The target is a TetR family transcriptional regulator from Pseudomonadota.

Target sequence: MVDAAQRLIQQYGYNGFSYEDIAREIDIRKPSIYHHFRTKADLVHTIVQRYGDRFATLLRAIDETGEDAPARLARYGELFAATYQQDRRLCVCGILGAEAAAMSPEVALEVRDFFQMNLDWLSKTILEGERAGLLRVRGSAEAQAYGLLSALEGAMMVGRGFGSDHSPALAGTTYVSNMLA

Starting minibinder sequence: SDQEENDKEVIEMAIRLLRRIRREKEESGDDDDEFNAVVDEALEALLDAMKDKNLTGRMLLVLFKVMLGLFVAPDNDEIIEDLLDMLRRLRQ

Modelled complex:
């Protein structure tokens, strides 16, 4: 049921689905969902935690590929491309961030922690590339990390609005190319 | 060398895991041609590495690509963690 609800968030946002939609999708009764998750906010909190944990695992996997910093930044963009390839799904935390005023304090904190984790990983990777002489960082590594994340999230939103199948990875690789030394 | 023997052992574990993934996918009737192609590419790369063709970097990348395919699909957290452990062991 958590996977179905995650897909619904990625397609329709927090306010675009109900427990009836989940029940219909996985062929269960609505009371079964309430047994596990008393509120929609509790369910969404669980989804964000699991999404963040999966994302963190993939960030660690990128670090274990042994590739240089520019290549690892390209792998980061592939996380967004893989997500978008699934029927133009948005990032869970991107779409919930756009609905931030509707979020419970617990969900808002998880979304903030997700973005902070990503910005920390990106900043660290950009700094490693600069120290290795592979990237030339204009401004700060933190500003470039924010720009790259924003470009990837924005490419998903813009692509869905155009009905485009263009990979958001292109926005990421373009951004990284502009930092190459 | 001890490192080459350890790498070979982890590669064999990865091959067995990827073959299990392929069998379970077929048994469930969930046919995802694109994901199956990624797994088949990964198996080919791992088998080539076993032949001592110096493909260590390629091995790490194909394992990541499998993890990427699992990342967007349901019910894969345990397999993703197993693949991460194999990546770490190949990296030292």
């Amino acid at each position: 049921m958590v996977d179905a609800a995650q897909r619904l968030i990625q397609q329709y946002g927090y306010n675009g689905f109900s427990y009836e939609d989940i029940a219909r999708e996985i062929d269960i009764r609505k009371p079964s969902i309430y047994h596990h998750f008393r509120t929609k906010a509790d369910l969404v909190h669980t989804i964000v935690q699991r999404y963040g944990d999966r994302f963190a695992t993939l960030l660690r996997a990128i670090d274990e590929t042994g590739e240089d910093a520019p290549a690892r930044l390209a792998r980061y963009g592939e996380l967004f491309a893989a997500t978008y390839q699934q029927d133009r799904r948005l990032c869970v935390c991107g779409i919930l961030g756009a609905e931030a005023a509707a979020m419970s304090p617990e969900v808002a904190l998880e979304v903030r922690d997700f973005f902070q984790m990503n910005l920390d990983w990106l900043s660290k990777t950009i700094l490693e590339g600069e120290r290795a002489g592979l990237l030339r960082v204009r401004g700060s590594a933190e500003a470039q990390a924010y720009g790259l994340l924003s470009a990837l999230e924005g490419a998903m939103m813009v692509g869905r609005g155009f009905g485009s199948d263009h990979s958001p990875a292109l926005a990421g690789t373009t951004y990284v190319s502009n930092m190459l030394a | 060398s001890d490192q080459e023997e350890n790498d070979k052992e982890v590669i064999e574990m990865a091959i067995r895991l990827l073959r299990r993934i392929r069998r379970e996918k077929e048994e469930s009737g969930d046919d995802d041609d694109e994901f199956n192609a990624v797994v088949d590419e990964a198996l080919e790369a791992l088998l080539d590495a076993m032949k001592d063709k110096n493909l260590t970097g390629r091995m790490l990348l194909v394992l990541f690509k499998v993890m990427l395919g699992l990342f967007v699909a349901p019910d894969n957290d345990e397999i993703i963690e197993d693949l991460l452990d194999m990546l770490r062991r190949l990296r030292q």

All structures and binding outcomes described here are computed predictions rather than measurements.

The first candidate carries L68E, in helix 3 of the binder, where Leu68 rests against target Glu78, Leu79 and Ala82. The predicted effect is strongly unfavorable for binding. Glu68 still reaches Leu79 and Ala82, but it places a negative charge on this nonpolar patch, close to Glu78. Repulsion and the cost of stripping water from a carboxylate probably both contribute. The starting design is retained.

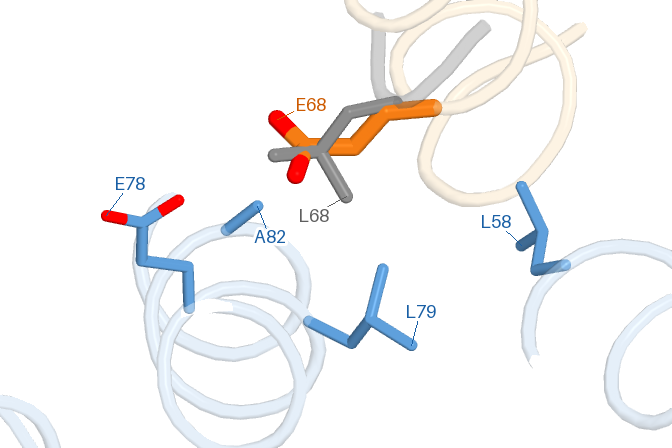
L68E is shown with the old side chain in gray, the new one in orange, and target Leu58, Glu78, Leu79 and Ala82 in blue. In every panel, a dashed line is a polar contact in that particular model; some don't hold up in repeat predictions, and the text doesn't count them.

The next candidate combines D75E and D77S. Binder Asp75, in a loop, makes a backbone hydrogen bond to the similarly charged target Asp3, while Asp77, in helix 4, forms a salt bridge with target Arg54. After these edits, the binder is expected to show a large loss in affinity relative to the starting design. Glu75 pairs with target Arg89 instead, and Ser77 has no lasting contact. Losing the bridge to Arg54 may matter, but the edits are not separated, and neither is kept.

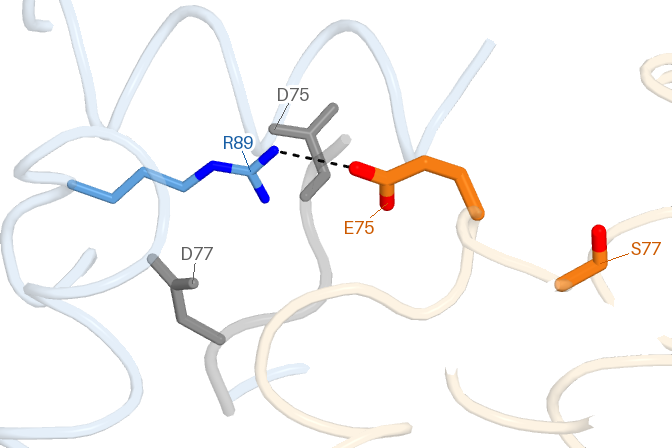
D75E and D77S are shown with target Arg89, the old binder superimposed on the new pose.

N76S alters binder Asn76, a loop residue that only grazes target Arg54. The predicted binding outlook is positive. Ser76 is just as peripheral, but Arg54 gains a hydrogen bond from the backbone of binder Leu70 and packing from Ile80, while losing packing from Asp77. The smaller residue may help indirectly, by letting its neighbors settle around the arginine. This candidate becomes the best design so far.

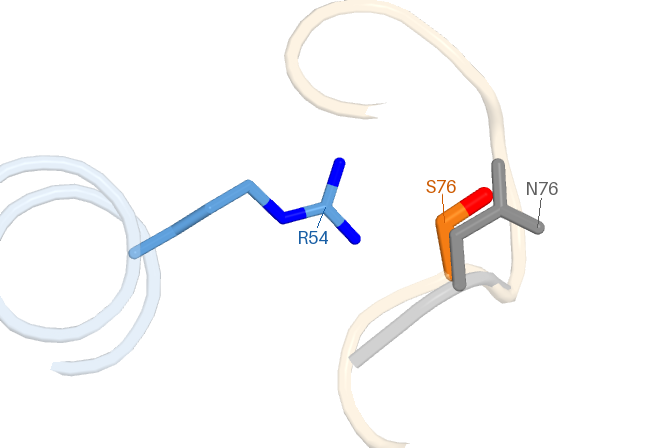
N76S is shown with target Arg54.

K65R replaces binder Lys65, in helix 3, whose positive charge lies near target Arg75. The variant's modelled engagement with the target remains about steady. Arg65 makes no persistent target contact, which suggests that the proximity of the two charges costs little. The edit is not carried forward.

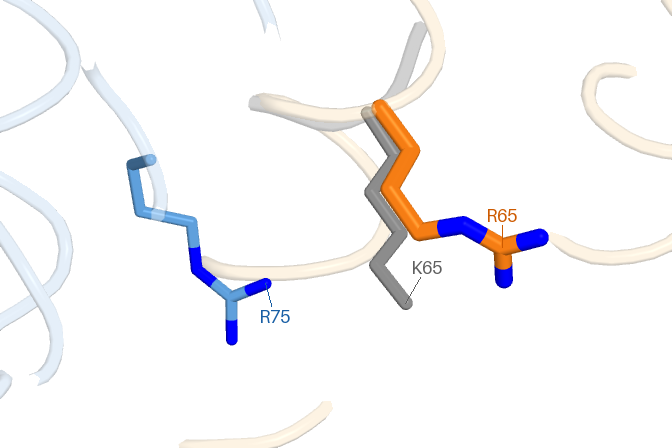
K65R is shown with target Arg75.

I80V shortens binder Ile80, which lies in helix 4 against target Arg54 and Thr57. If this edit is made, the binder is predicted to bind the target worse. Val80 only brushes target Thr57 and Leu58, and the backbone hydrogen bonds from binder Leu70 and Ala73 to Arg54 disappear. In this pose, the longer isoleucine probably helps hold the arginine in place. Ile80 stays.

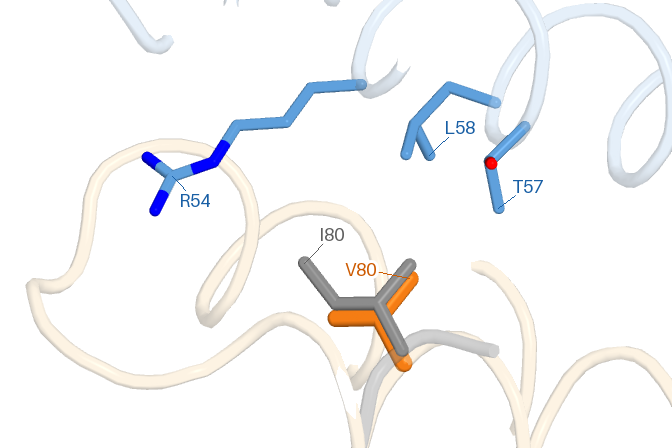
I80V is shown with target Arg54, Thr57 and Leu58.

E44L and L60R are made together. Binder Glu44, in helix 2, has no stable contact with the target, and Leu60, in helix 3, leans on target Thr65. In terms of predicted binding, the variant is greatly improved. Leu44 lightly touches target Thr57 and Arg60 stays against Thr65, but the binder shifts its pose. Its loop residue Asp30 now hydrogen-bonds to target Ser32, Asp31 meets target His36, and Lys65 no longer sits near target Arg75. The gain may come from this repositioning, and it cannot be assigned to either edit alone. Both join N76S in the best design so far.

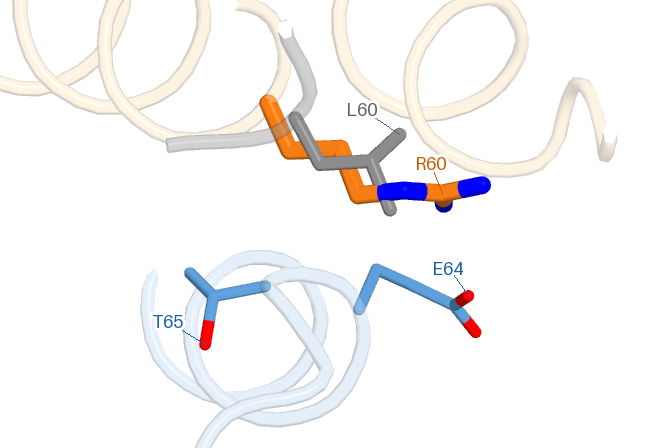
L60R is shown with target Glu64 and Thr65.

L47V changes binder Leu47, in helix 2, which now sits against target Arg60 and Ala61. The computed effect is about neutral for binding. Val47 keeps these partners and adds target Thr57, so a smaller aliphatic side chain appears sufficient here. Leu47 is retained.

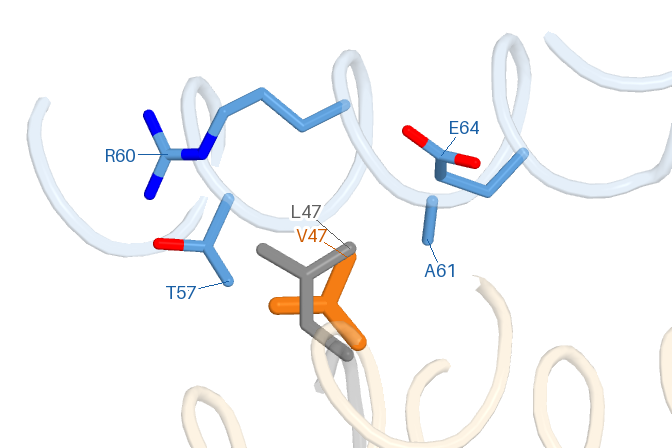
L47V is shown with target Thr57, Arg60, Ala61 and Glu64.

A73I enlarges binder Ala73, a loop residue in marginal contact with target Gln86 and Arg89. After this edit, the binder is predicted to show a large loss in affinity relative to the best design so far. The Ile73 backbone hydrogen-bonds to target Arg54, and binder Lys65 gains a salt bridge with target Glu78, but binder Asp30 and Asp31 lose their hold on target Ser32 and His36. The bulky, branched side chain may disturb the fit that supports those contacts. The edit is discarded.

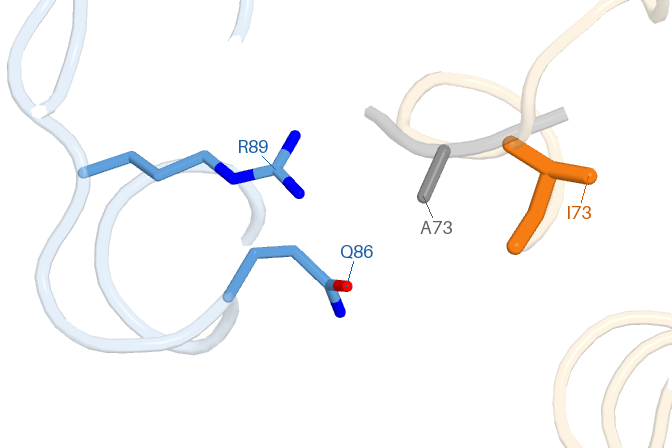
A73I is shown with target Gln86 and Arg89.

L68S returns to binder Leu68, which in the current pose covers target Leu79 and Ala82. The computed binding outlook is strongly negative. Ser68 scarcely reaches these residues or target Leu58, the pose changes, and the contacts with target Ser32 and His36 are lost. Since uncharged serine and charged glutamate both fare poorly, the position probably needs hydrophobic bulk. Leu68 stays.

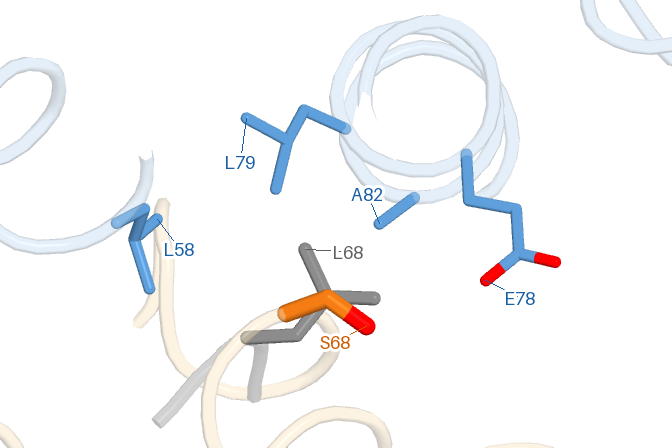
L68S is shown with target Leu58, Glu78, Leu79 and Ala82.

Another candidate pairs I15R, in binder helix 1, with D48S, in helix 2. Neither Ile15 nor Asp48 consistently touches the target. The variant's engagement is expected to remain roughly steady. Arg15 and Ser48 also stay off the interface, which probably explains the tolerance, and new hydrogen bonds elsewhere to target Met1 and Asp3 bring no evident net benefit. Neither edit is kept.

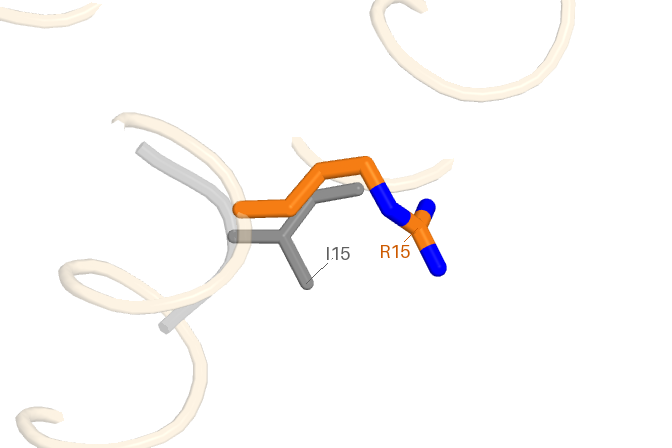
I15R is shown, with no target residue near enough to be drawn.

K51G removes the side chain of binder Lys51, which lies in helix 2 against target Glu64. With this edit, the binder is predicted to bind about equally well. Gly51 keeps only a glancing contact with Glu64, suggesting that the lysine's packing contributes little. The best design so far is unchanged.

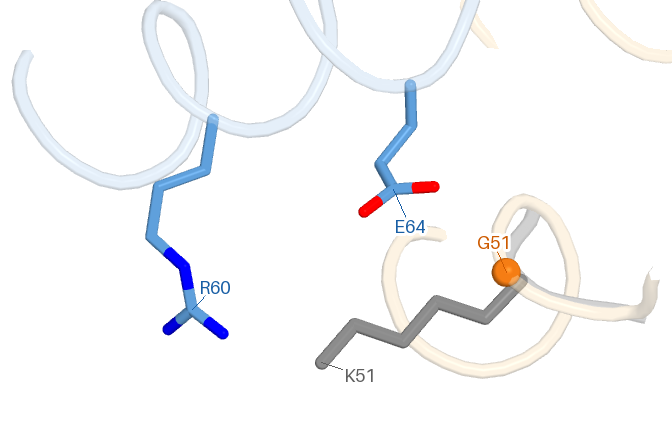
K51G is shown with target Arg60 and Glu64.

L61F introduces an aromatic ring in binder helix 3, where Leu61 contacts target Thr65 and Arg75. In modelled binding, the variant is essentially unchanged. Phe61 retains Arg75 but not Thr65, and binder Phe64 loses its contact with target Ala61. The larger side chain seems to find no additional surface to cover, and it is not adopted.

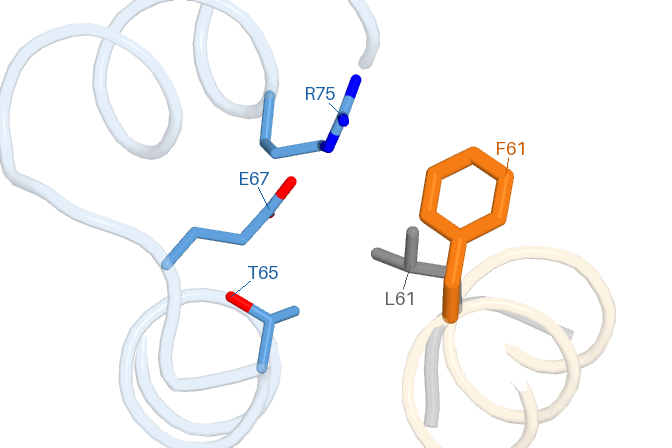
L61F is shown with target Thr65, Glu67 and Arg75.

D75Y replaces binder Asp75, which now forms a salt bridge with target Arg7 while lying against the negatively charged target Asp3. The predicted effect is approximately neutral for binding. Tyr75 rests on Asp3 and Arg7 and hydrogen-bonds to target Arg89, while binder Asp30 parts from target Ser32. Relief of repulsion and the new contacts may offset the lost salt bridge. Asp75 is retained.

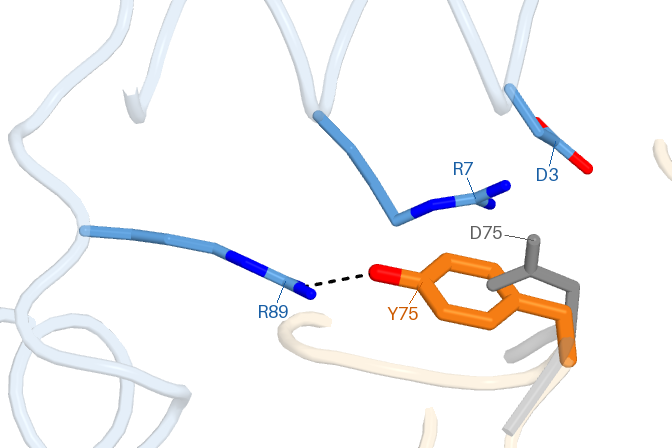
D75Y is shown with target Asp3, Arg7 and Arg89.

L61V places a smaller residue where binder Leu61 meets target Thr65 and Arg75. After this edit, the binder is expected to show near parity in affinity with the best design so far. Val61, like phenylalanine, keeps only Arg75, so side-chain size and the Thr65 contact both appear to matter little here. Leu61 stays.

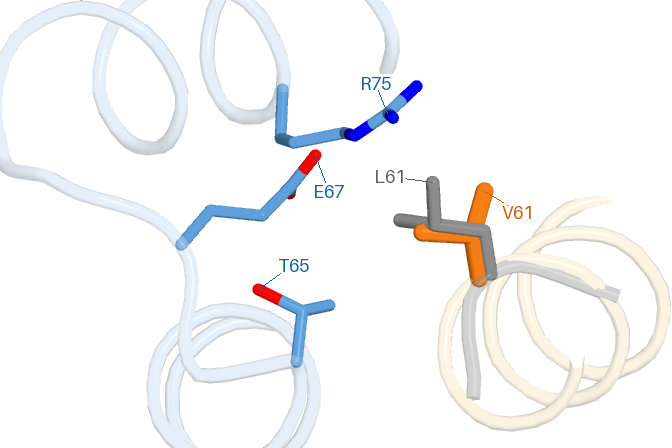
L61V is shown with target Thr65, Glu67 and Arg75.

D32Y and N36G are combined next. Binder Asp32, in a loop, hydrogen-bonds to the backbone of target Met1 and Val2, close to target Asp3. Binder Asn36, in helix 2, hydrogen-bonds to target Arg50 and, through its backbone, to Arg54. The predicted binding outlook is about neutral. Tyr32 settles against target Val2, His36 and Phe37, Gly36 preserves the backbone bond, and binder Asp33 forms a salt bridge with Arg50. These contacts may compensate for those lost, including the one to target Ser32. Neither edit is carried forward.

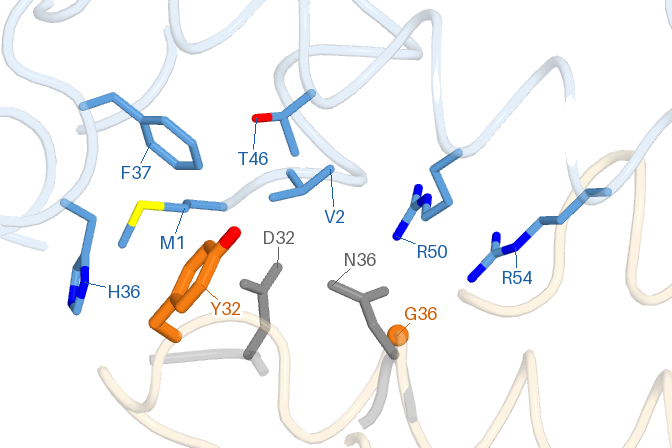
D32Y and N36G are shown with target Met1, Val2, His36, Phe37, Thr46, Arg50 and Arg54.

V39L lengthens binder Val39, which sits in helix 2 against target Arg54. The variant's computed engagement with the target holds about steady. Leu39 also lies against Arg54, so either aliphatic residue seems to serve. The nearby binder loop trades contacts with target Ser32 and His36 for hydrogen bonds to the backbone of target Met1 and Asp3. Val39 is retained.

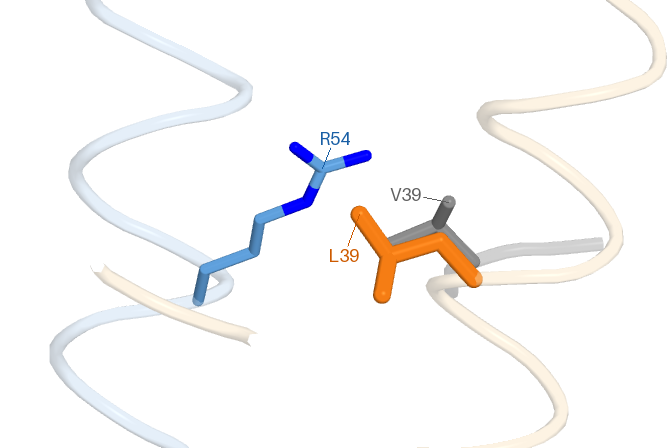
V39L is shown with target Arg54.

The best design overall carries E44L, L60R and N76S. It is predicted to bind far better than the starting design, and its interface is modelled with confidence.

Final sequence: SDQEENDKEVIEMAIRLLRRIRREKEESGDDDDEFNAVVDEALLALLDAMKDKNLTGRMRLVLFKVMLGLFVAPDSDEIIEDLLDMLRRLRQ

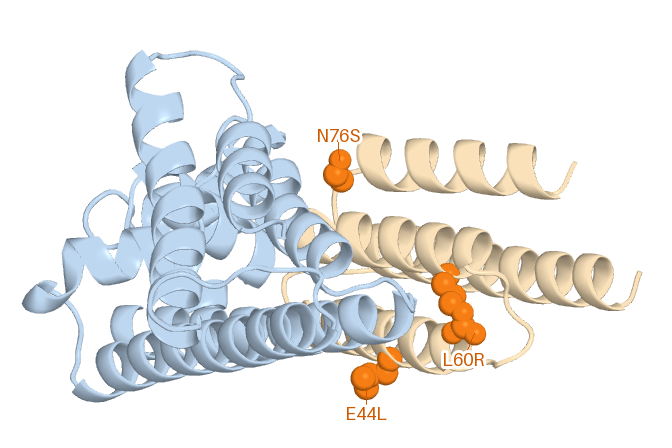
The whole final complex is shown with the target in pale blue, the binder in pale orange, and side chains that differ from the start as orange spheres.

For this target, the predictions favor a hydrophobic face on binder helix 3. Phe64, Met67 and Phe71 gather around target Leu58, while Leu68 and Val72 cover the surface around target Leu79 and Ala82. Of these binder positions, only 68 is tested directly, and it prefers leucine to a small polar or acidic residue. Helix 2 adds nonpolar packing through Val39, Leu43, Leu47 and Met50, with valine and leucine both accepted at 39 and 47.

Polar contacts border this core in the favored model. Target Arg54 receives a salt bridge from binder Asp40 and a backbone hydrogen bond from Asn36, and the binder's Asp30 to Asp32 loop reaches the target's N-terminus, Ser32 and His36, although other arrangements of that loop fare similarly. Binder positions 15, 48, 51, 61 and 65 tolerate the edits tried. The predictions favor keeping Leu44 and Arg60 together, serine at 76, a small alanine at 73 and, as tested before the pose shift, isoleucine at 80. They disfavor pairing D75E with D77S, introducing isoleucine at 73, and giving up the hydrophobic side chain at 68.